Shaping a minibinder for an archaeal peptidyl-tRNA hydrolase

How does a protein grip a surface that offers so little to hold? The site on our target, an archaeal peptidyl-tRNA hydrolase, centered on a helix rich in alanine and other aliphatic residues, bordered by polar and charged groups. A binder had to cover the nonpolar middle while accommodating that border.

The target's sequence was: MKQAIVARTDIGMGQGKLAAQVAHASLSAYEKADSQLRRQWKDGGQKKVVLKGESERQLHELAEIADSDGIPNALVRDAGHTQLEPGTVTALAVGPAADDRVDRVTGDLSLF

The starting minibinder, 94 residues long, was: SEEEEKLYKEIFEELKERMKERKNKKQGANSPVDVALAIADDFLDFFEEFGKDYSEEEVKEAFKSALEVLYDDDFVDGMEDFIDEYLEEKKKNQ

Structure prediction before any mutation:
Amino acid sequence: MKQAIVARTDIGMGQGKLAAQVAHASLSAYEKADSQLRRQWKDGGQKKVVLKGESERQLHELAEIADSDGIPNALVRDAGHTQLEPGTVTALAVGPAADDRVDRVTGDLSLF
Amino acid sequence: SEEEEKLYKEIFEELKERMKERKNKKQGANSPVDVALAIADDFLDFFEEFGKDYSEEEVKEAFKSALEVLYDDDFVDGMEDFIDEYLEEKKKNQ
């Protein structure tokens, strides 16, 4: 079991603000998982990997793949508290799910 | 109230202890992202544990108050916004 969080690295967001966006994505995706997946992931130590995202389009494409495979996922947007335009996609969390299912969505991405 | 002060103290001391343990085990790997994800895990644990005896609002406010003491203002602002948004999302998904 793991969760992969894809954090945009091509935007000029401060590290603290990006960190909060990543945490938000992680919990939002967790809430979309059914209770069995949530329990299994927590019992397994809540394994997370943070990956580099290169664009908003990439994050949308990954979310669509996760949706089509029935993997819980969440995109998060900046609410306008940064120098970015409001509604800018900042992070995507994929999972929790089985490692191989998450890897089919995000396995080509580089570590953050 | 005395109950709220007790809850705050319990959450504050537990969060502080977890911070010390994480710093000791993850030398050189304590980026803001890693810290935020660890704090999110702590929040889930505390919400589940203390939600049995305390309201959602009480647990949320005690956790936010502990963060305000333990972390820098800019980091805390982002984390508090996320906690509020997460709890609103959770209510809508029920």

All the structures and outcomes here were predicted computationally, and none was verified by measurement.

The binder met the target with its second and fourth helices. A script chose the mutations, making each on the best design so far, which I will call the parent. A mutation was carried forward only if it improved on that parent.

Variant 1. We begin in the binder's second helix with Leu37Tyr. The leucine had rested against the target's Val22 and Lys48. For this variant, the predicted association was disfavored relative to the parent. Tyrosine hydrogen-bonded to the target's Ser26 and the backbone of Leu27, but it left Val22, and the binder shifted. Accommodating the larger ring probably cost more than the new bonds repaid.

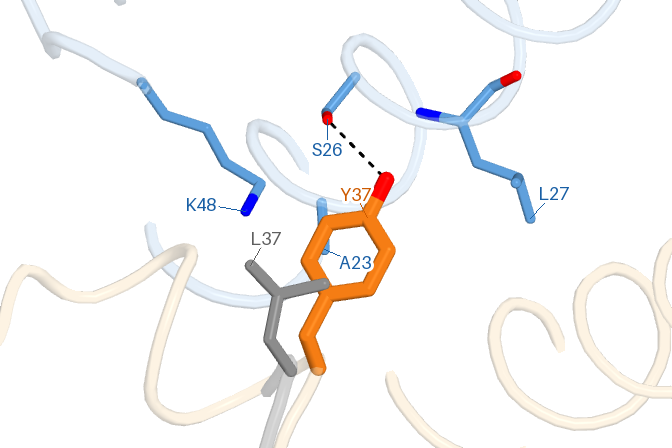
Leu37Tyr, with the old binder overlaid on the new pose, shows the old side chain in gray, the new in orange, and target Ala23, Ser26, Leu27 and Lys48 in blue. These views use one predicted model apiece and draw its polar contacts as dashes; the text goes by what most predictions agree on, which may be fewer bonds.

Variant 2. Asp41Thr replaced an aspartate that formed a salt bridge with the target's Lys48 and a hydrogen bond with its Gln46. This binder was expected to bind far less avidly than the parent. It could not be placed reliably on the target, so its contacts were unknown. Losing the charge that paired with the lysine was a plausible cause.

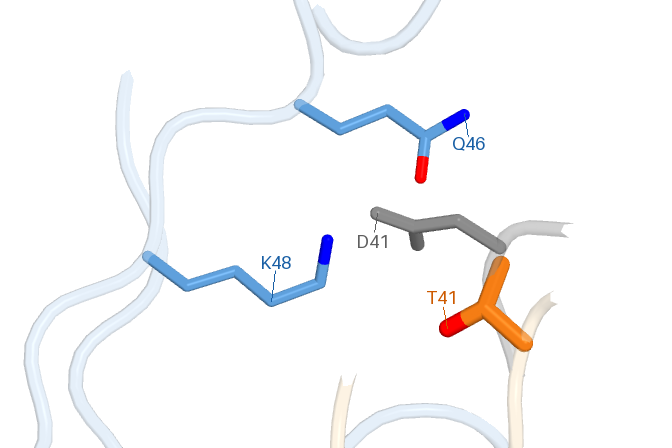
Asp41Thr is shown with target Gln46 and Lys48.

Variant 3. In the fourth helix, Phe82Met exchanged a ring that lay against the target's Ala23, His24 and Leu27. When this mutation was modeled, the complex was stabilized. Methionine touched the same residues, so the gain may have come from a flexible chain fitting them more comfortably than a rigid ring. This variant became the parent.

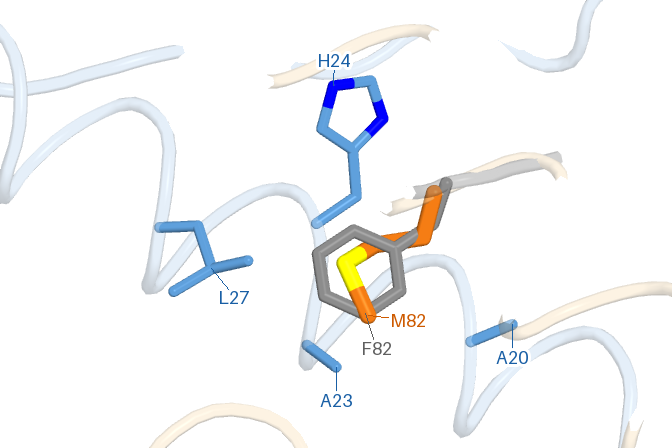
Phe82Met is shown with target Ala20, Ala23, His24 and Leu27.

Variant 4. Tyr86Trp altered a residue that contacted the target's Leu27 and hydrogen-bonded to its Glu31. With tryptophan present, the binder's hold was predicted to tighten. The indole lay against both residues and bonded instead to the backbone of Leu27, while binder Glu48 gained a hydrogen bond to target Tyr30. The broader ring probably covered this patch better, and it joined Met82 in the parent.

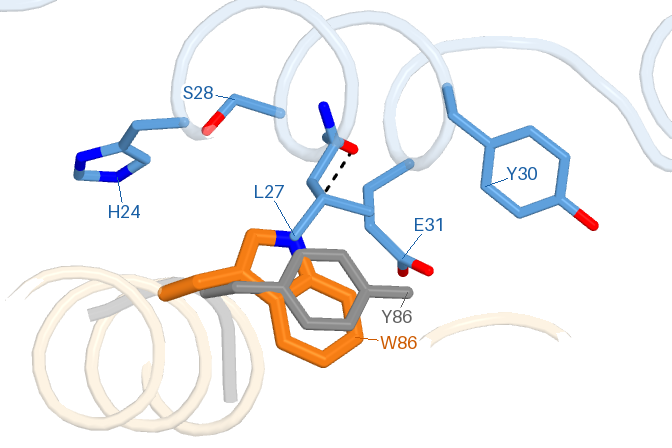
Tyr86Trp appears beside target His24, Leu27, Ser28, Tyr30 and Glu31.

Variant 5. Glu85Tyr changed a glutamate that leaned on the target's His24. For the binder carrying it, the computed association was strongly disfavored relative to the parent. Tyrosine still touched the histidine, although the bond from binder Glu48 to target Tyr30 disappeared. Perhaps the histidine's surroundings suited a carboxylate better than a neutral ring.

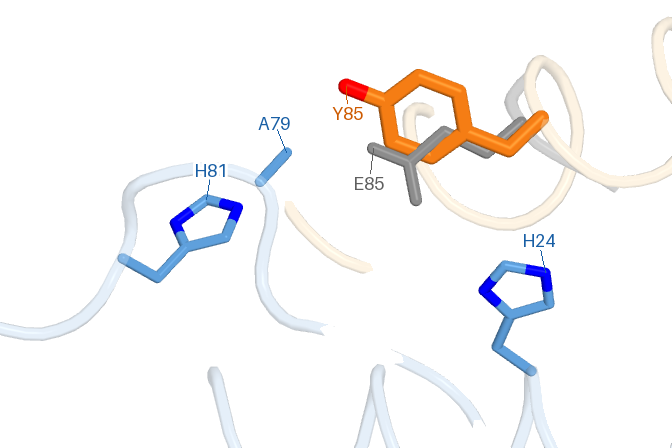
Glu85Tyr appears beside target His24, Ala79 and His81.

Variant 6. Back in the second helix, Ala40Leu enlarged a residue that touched the target's Leu27. This binder was predicted to bind much less avidly than the parent. Leucine also reached the target's Ala23 and Ser26, but hydrogen bonds to its Gln46, Tyr30 and Ser28 were lost as others formed. The added bulk seemed to disturb how the helices sat together.

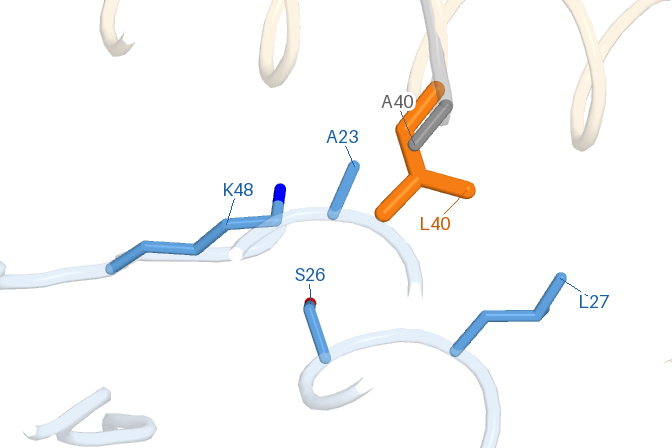
Ala40Leu is drawn with target Ala23, Ser26, Leu27 and Lys48.

Variant 7. Met79Phe replaced a methionine that sat over the target's Ala20. When it was modeled, the complex was greatly destabilized. The ring kept that contact and added target Ala23, yet binder Val33 left target Ala19, and binder Asp41 lost its bond to target Gln46. A stiff ring on the fourth helix may thus have unsettled the second.

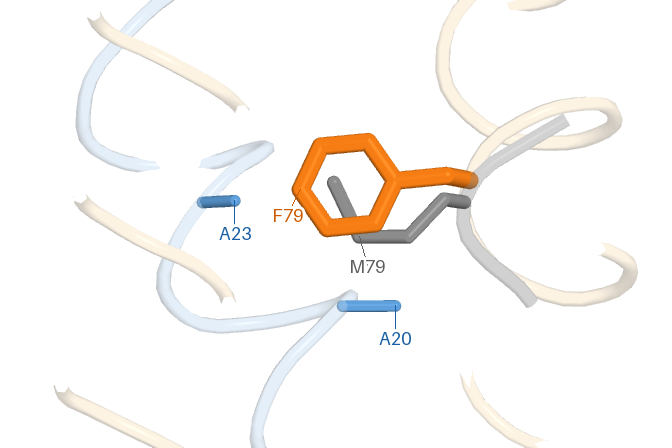
Met79Phe is drawn with target Ala20 and Ala23.

Variant 8. Leu44Lys put a charge where leucine had covered the target's Leu27 and Tyr30. With lysine present, the hold was expected to loosen. Lysine preserved both contacts and hydrogen-bonded to target Gln46, while binder Asp41 lost its own bond to that glutamine. This exchange probably did little to offset the cost of bringing a charge onto a nonpolar patch.

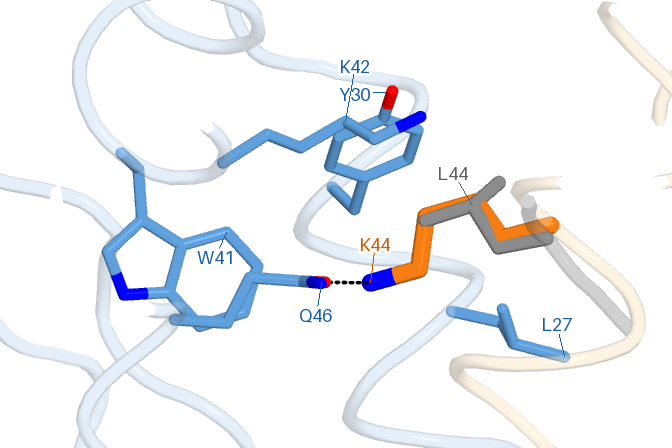
Leu44Lys is shown among target Leu27, Tyr30, Trp41, Lys42 and Gln46.

Variant 9. Ala36Val added branching to a residue that faced the target's Ala19. The variant's predicted association was heavily disfavored relative to the parent. Valine touched both Ala19 and Val22 of the target, but binder Ala40 came away from target Leu27. Valine may have acted as a wedge, and it is also less suited to a helix than alanine.

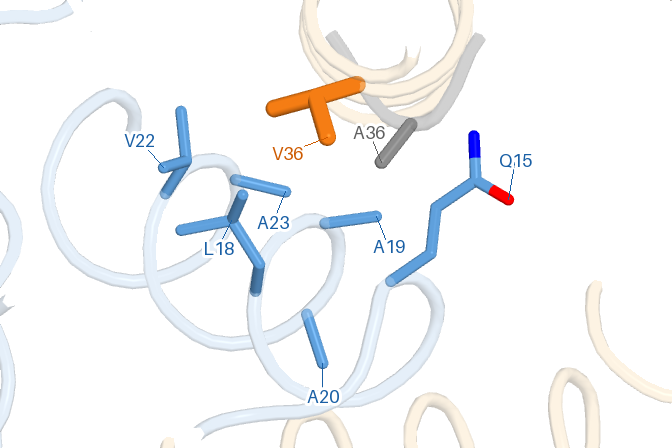
Ala36Val is shown among target Gln15, Leu18, Ala19, Ala20, Val22 and Ala23.

Variant 10. Met79Lys returned to the methionine over the target's Ala20. This binder was expected to bind far less avidly than the parent. Lysine found no lasting contact, and hydrogen bonds to the target's Gln46 and Ser28 vanished elsewhere. Its charged tip presumably preferred water to an alanine surface, which suggested that flexibility alone was insufficient here.

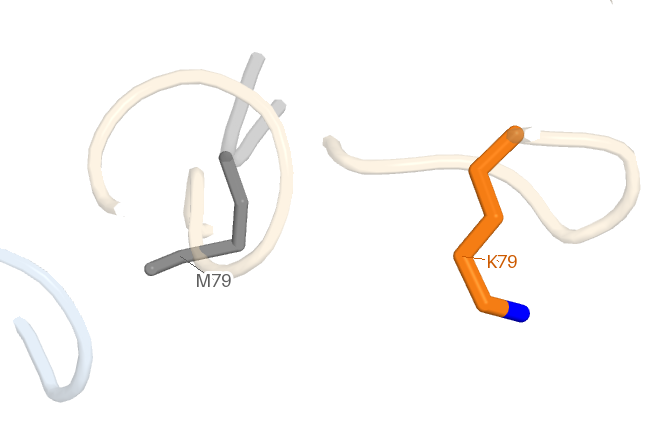
Met79Lys is shown with the old binder overlaid on the new pose and no target residue near enough to draw.

Variant 11. Trp86Lys exchanged the indole that covered the target's Leu27 and Glu31 and bonded to that leucine's backbone. When it was modeled, the complex was severely destabilized. No trustworthy binding arrangement emerged. Although lysine might in principle pair with the glutamate, it apparently could not replace the broad surface of tyrosine or tryptophan.

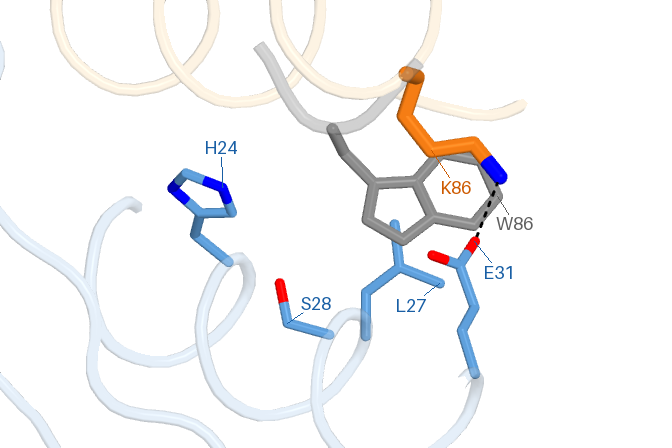
Trp86Lys appears with target His24, Leu27, Ser28 and Glu31.

Variant 12. Glu89Tyr changed a glutamate that hydrogen-bonded to the target's His24 and Ser28. With tyrosine in place, the hold was predicted to loosen sharply. The ring lay against target Glu31 and made neither bond, and bonds to the target's Gln46 and Tyr30 also went. The carboxylate had probably secured this end of the helix in a way that packing could not.

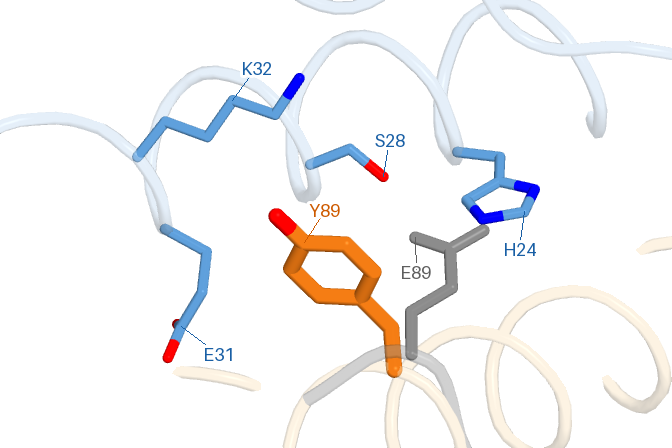
Glu89Tyr appears with target His24, Ser28, Glu31 and Lys32.

Variant 13. Ala40Glu introduced an acid at the alanine touching the target's Leu27. For this binder, the computed association was strongly disfavored relative to the parent. Glutamate hydrogen-bonded to the target's Ser26 and Leu27 backbone, but binder Asp41, Asp45 and Glu48 each lost a polar link. Since leucine had fared similarly, limited room was the likeliest shared explanation.

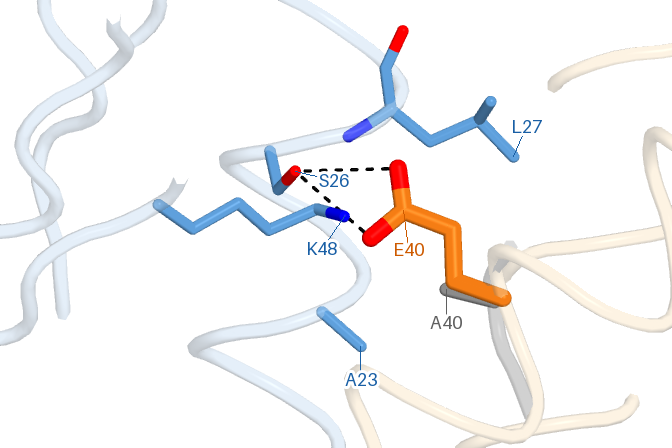
Ala40Glu is drawn beside target Ala23, Ser26, Leu27 and Lys48.

Variant 14. Asp45Leu replaced an aspartate that formed a salt bridge with the target's Lys42. This binder was predicted to bind about as avidly as the parent, which was retained. Leucine made no persistent contact with the target. The bridge therefore seemed dispensable, perhaps because binder Glu48 could pair with the same lysine.

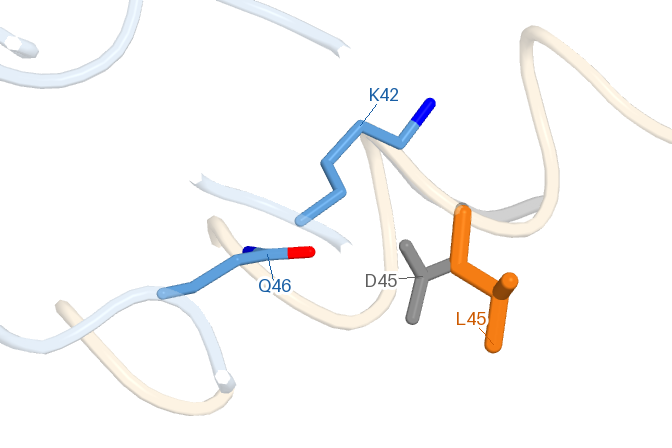
Asp45Leu is drawn beside target Lys42 and Gln46.

Variant 15. Glu85Met revisited the glutamate against the target's His24. When it was modeled, the complex was greatly destabilized. Methionine kept that contact and no others changed, so the contacts did not explain the result. Both methionine and tyrosine removed a negative charge, however, which hinted at an electrostatic role.

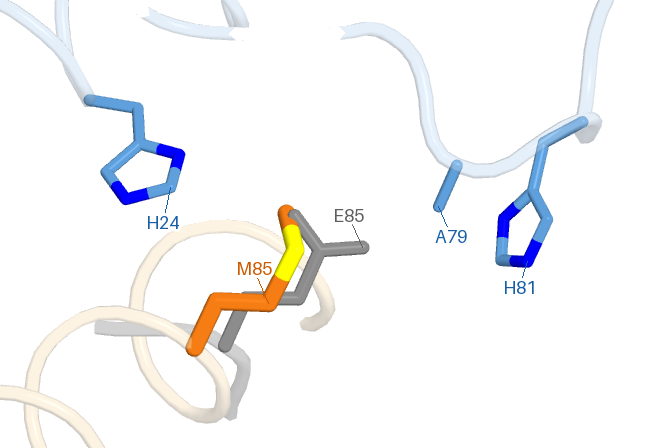
Glu85Met is shown with target His24, Ala79 and His81.

Variant 16. Leu37Thr shortened the side chain that met the target's Val22 and Lys48. With threonine present, the hold was expected to slacken greatly. Threonine reached only the lysine, neighboring contacts rearranged, and binder Asp41 lost its bond to target Gln46. Like tyrosine, it gave up the valine, suggesting that this spot called for leucine's size and nonpolar shape.

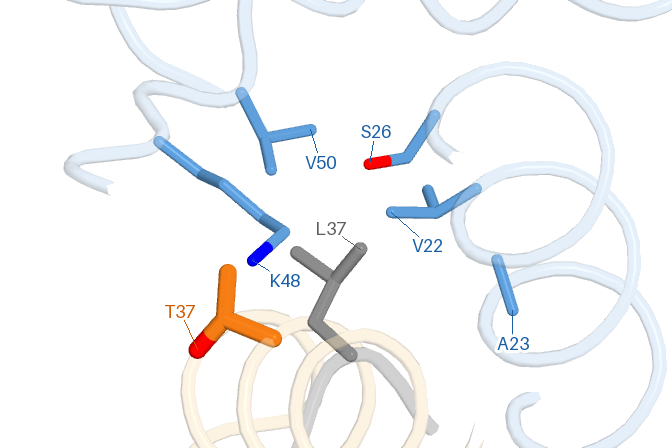
Leu37Thr is shown with target Val22, Ala23, Ser26, Lys48 and Val50.

Variant 17. Pro32Leu altered a proline early in the second helix that touched the target's Gln15. The variant's predicted association was heavily disfavored relative to the parent. Leucine still met the glutamine, while distant links to the target's Tyr30 and Glu31 were lost. The local contacts offered no explanation, though proline's rigidity may have helped position the helix.

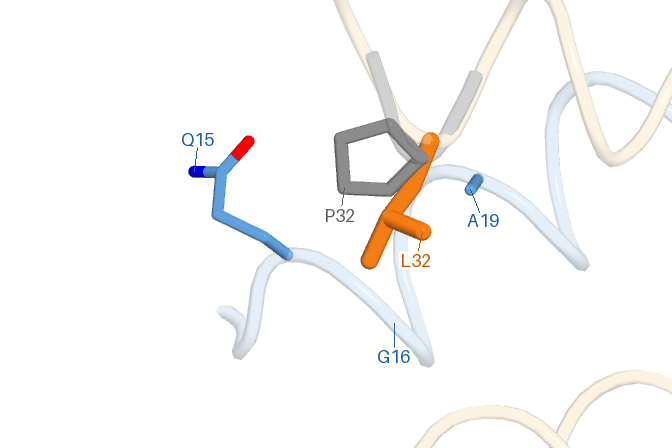
Pro32Leu appears beside target Gln15, Gly16 and Ala19.

Variant 18. Ala36Gly removed the methyl group that faced the target's Ala19. This binder was expected to bind more avidly than the parent, and the mutation was kept. Glycine only grazed the target's Ala19 and Ala23, but binder Val33 moved from target Ala19 to Leu18, binder Leu37 reached target Ile5, and binder Ala40 reached target Ala23. Taken with the valine result, this suggested that less bulk let the neighbors settle closer.

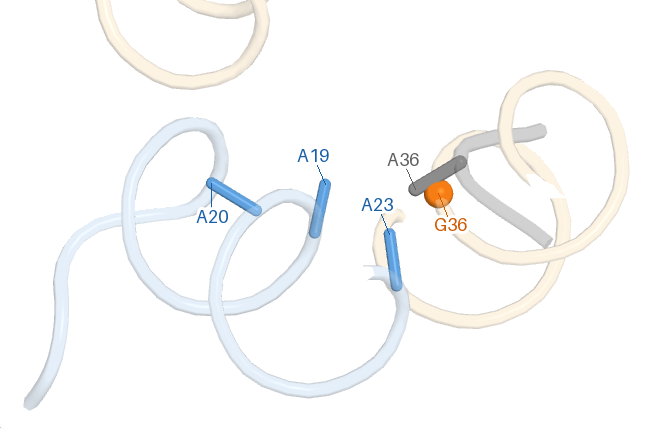
Ala36Gly appears beside target Ala19, Ala20 and Ala23.

The best design overall carried Ala36Gly + Phe82Met + Tyr86Trp. It was predicted to bind far better than the starting design, and its interface was modeled with confidence.

Its sequence was: SEEEEKLYKEIFEELKERMKERKNKKQGANSPVDVGLAIADDFLDFFEEFGKDYSEEEVKEAFKSALEVLYDDDFVDGMEDMIDEWLEEKKKNQ

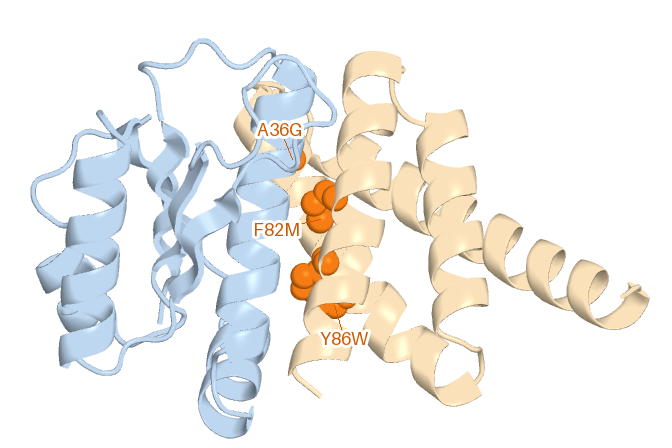
The whole final complex shows the target in pale blue and the binder in pale orange, with side chains that differ from the start as orange spheres.

So what did this target want from a binder? Against its alanine-rich helix, the predictions favored very small binder residues, glycine at 36 and alanine at 40. Around them they favored nonpolar side chains of matching shape: leucine at 37 and 44, flexible methionine over phenylalanine at 79 and 82, and a broad tryptophan at 86 across the target's Leu27. Proline was preferred to leucine at 32.

At the border, the predictions favored keeping the binder's acids, with Asp41 facing the target's Gln46 and Lys48, Glu85 beside its His24, and Glu89 bonded to its His24 and Ser28. Binder Asp45 appeared replaceable. They argued against added bulk at 36 or 40, lysine at 44, 79 or 86, and new hydrogen bonds gained by disturbing the surrounding fit.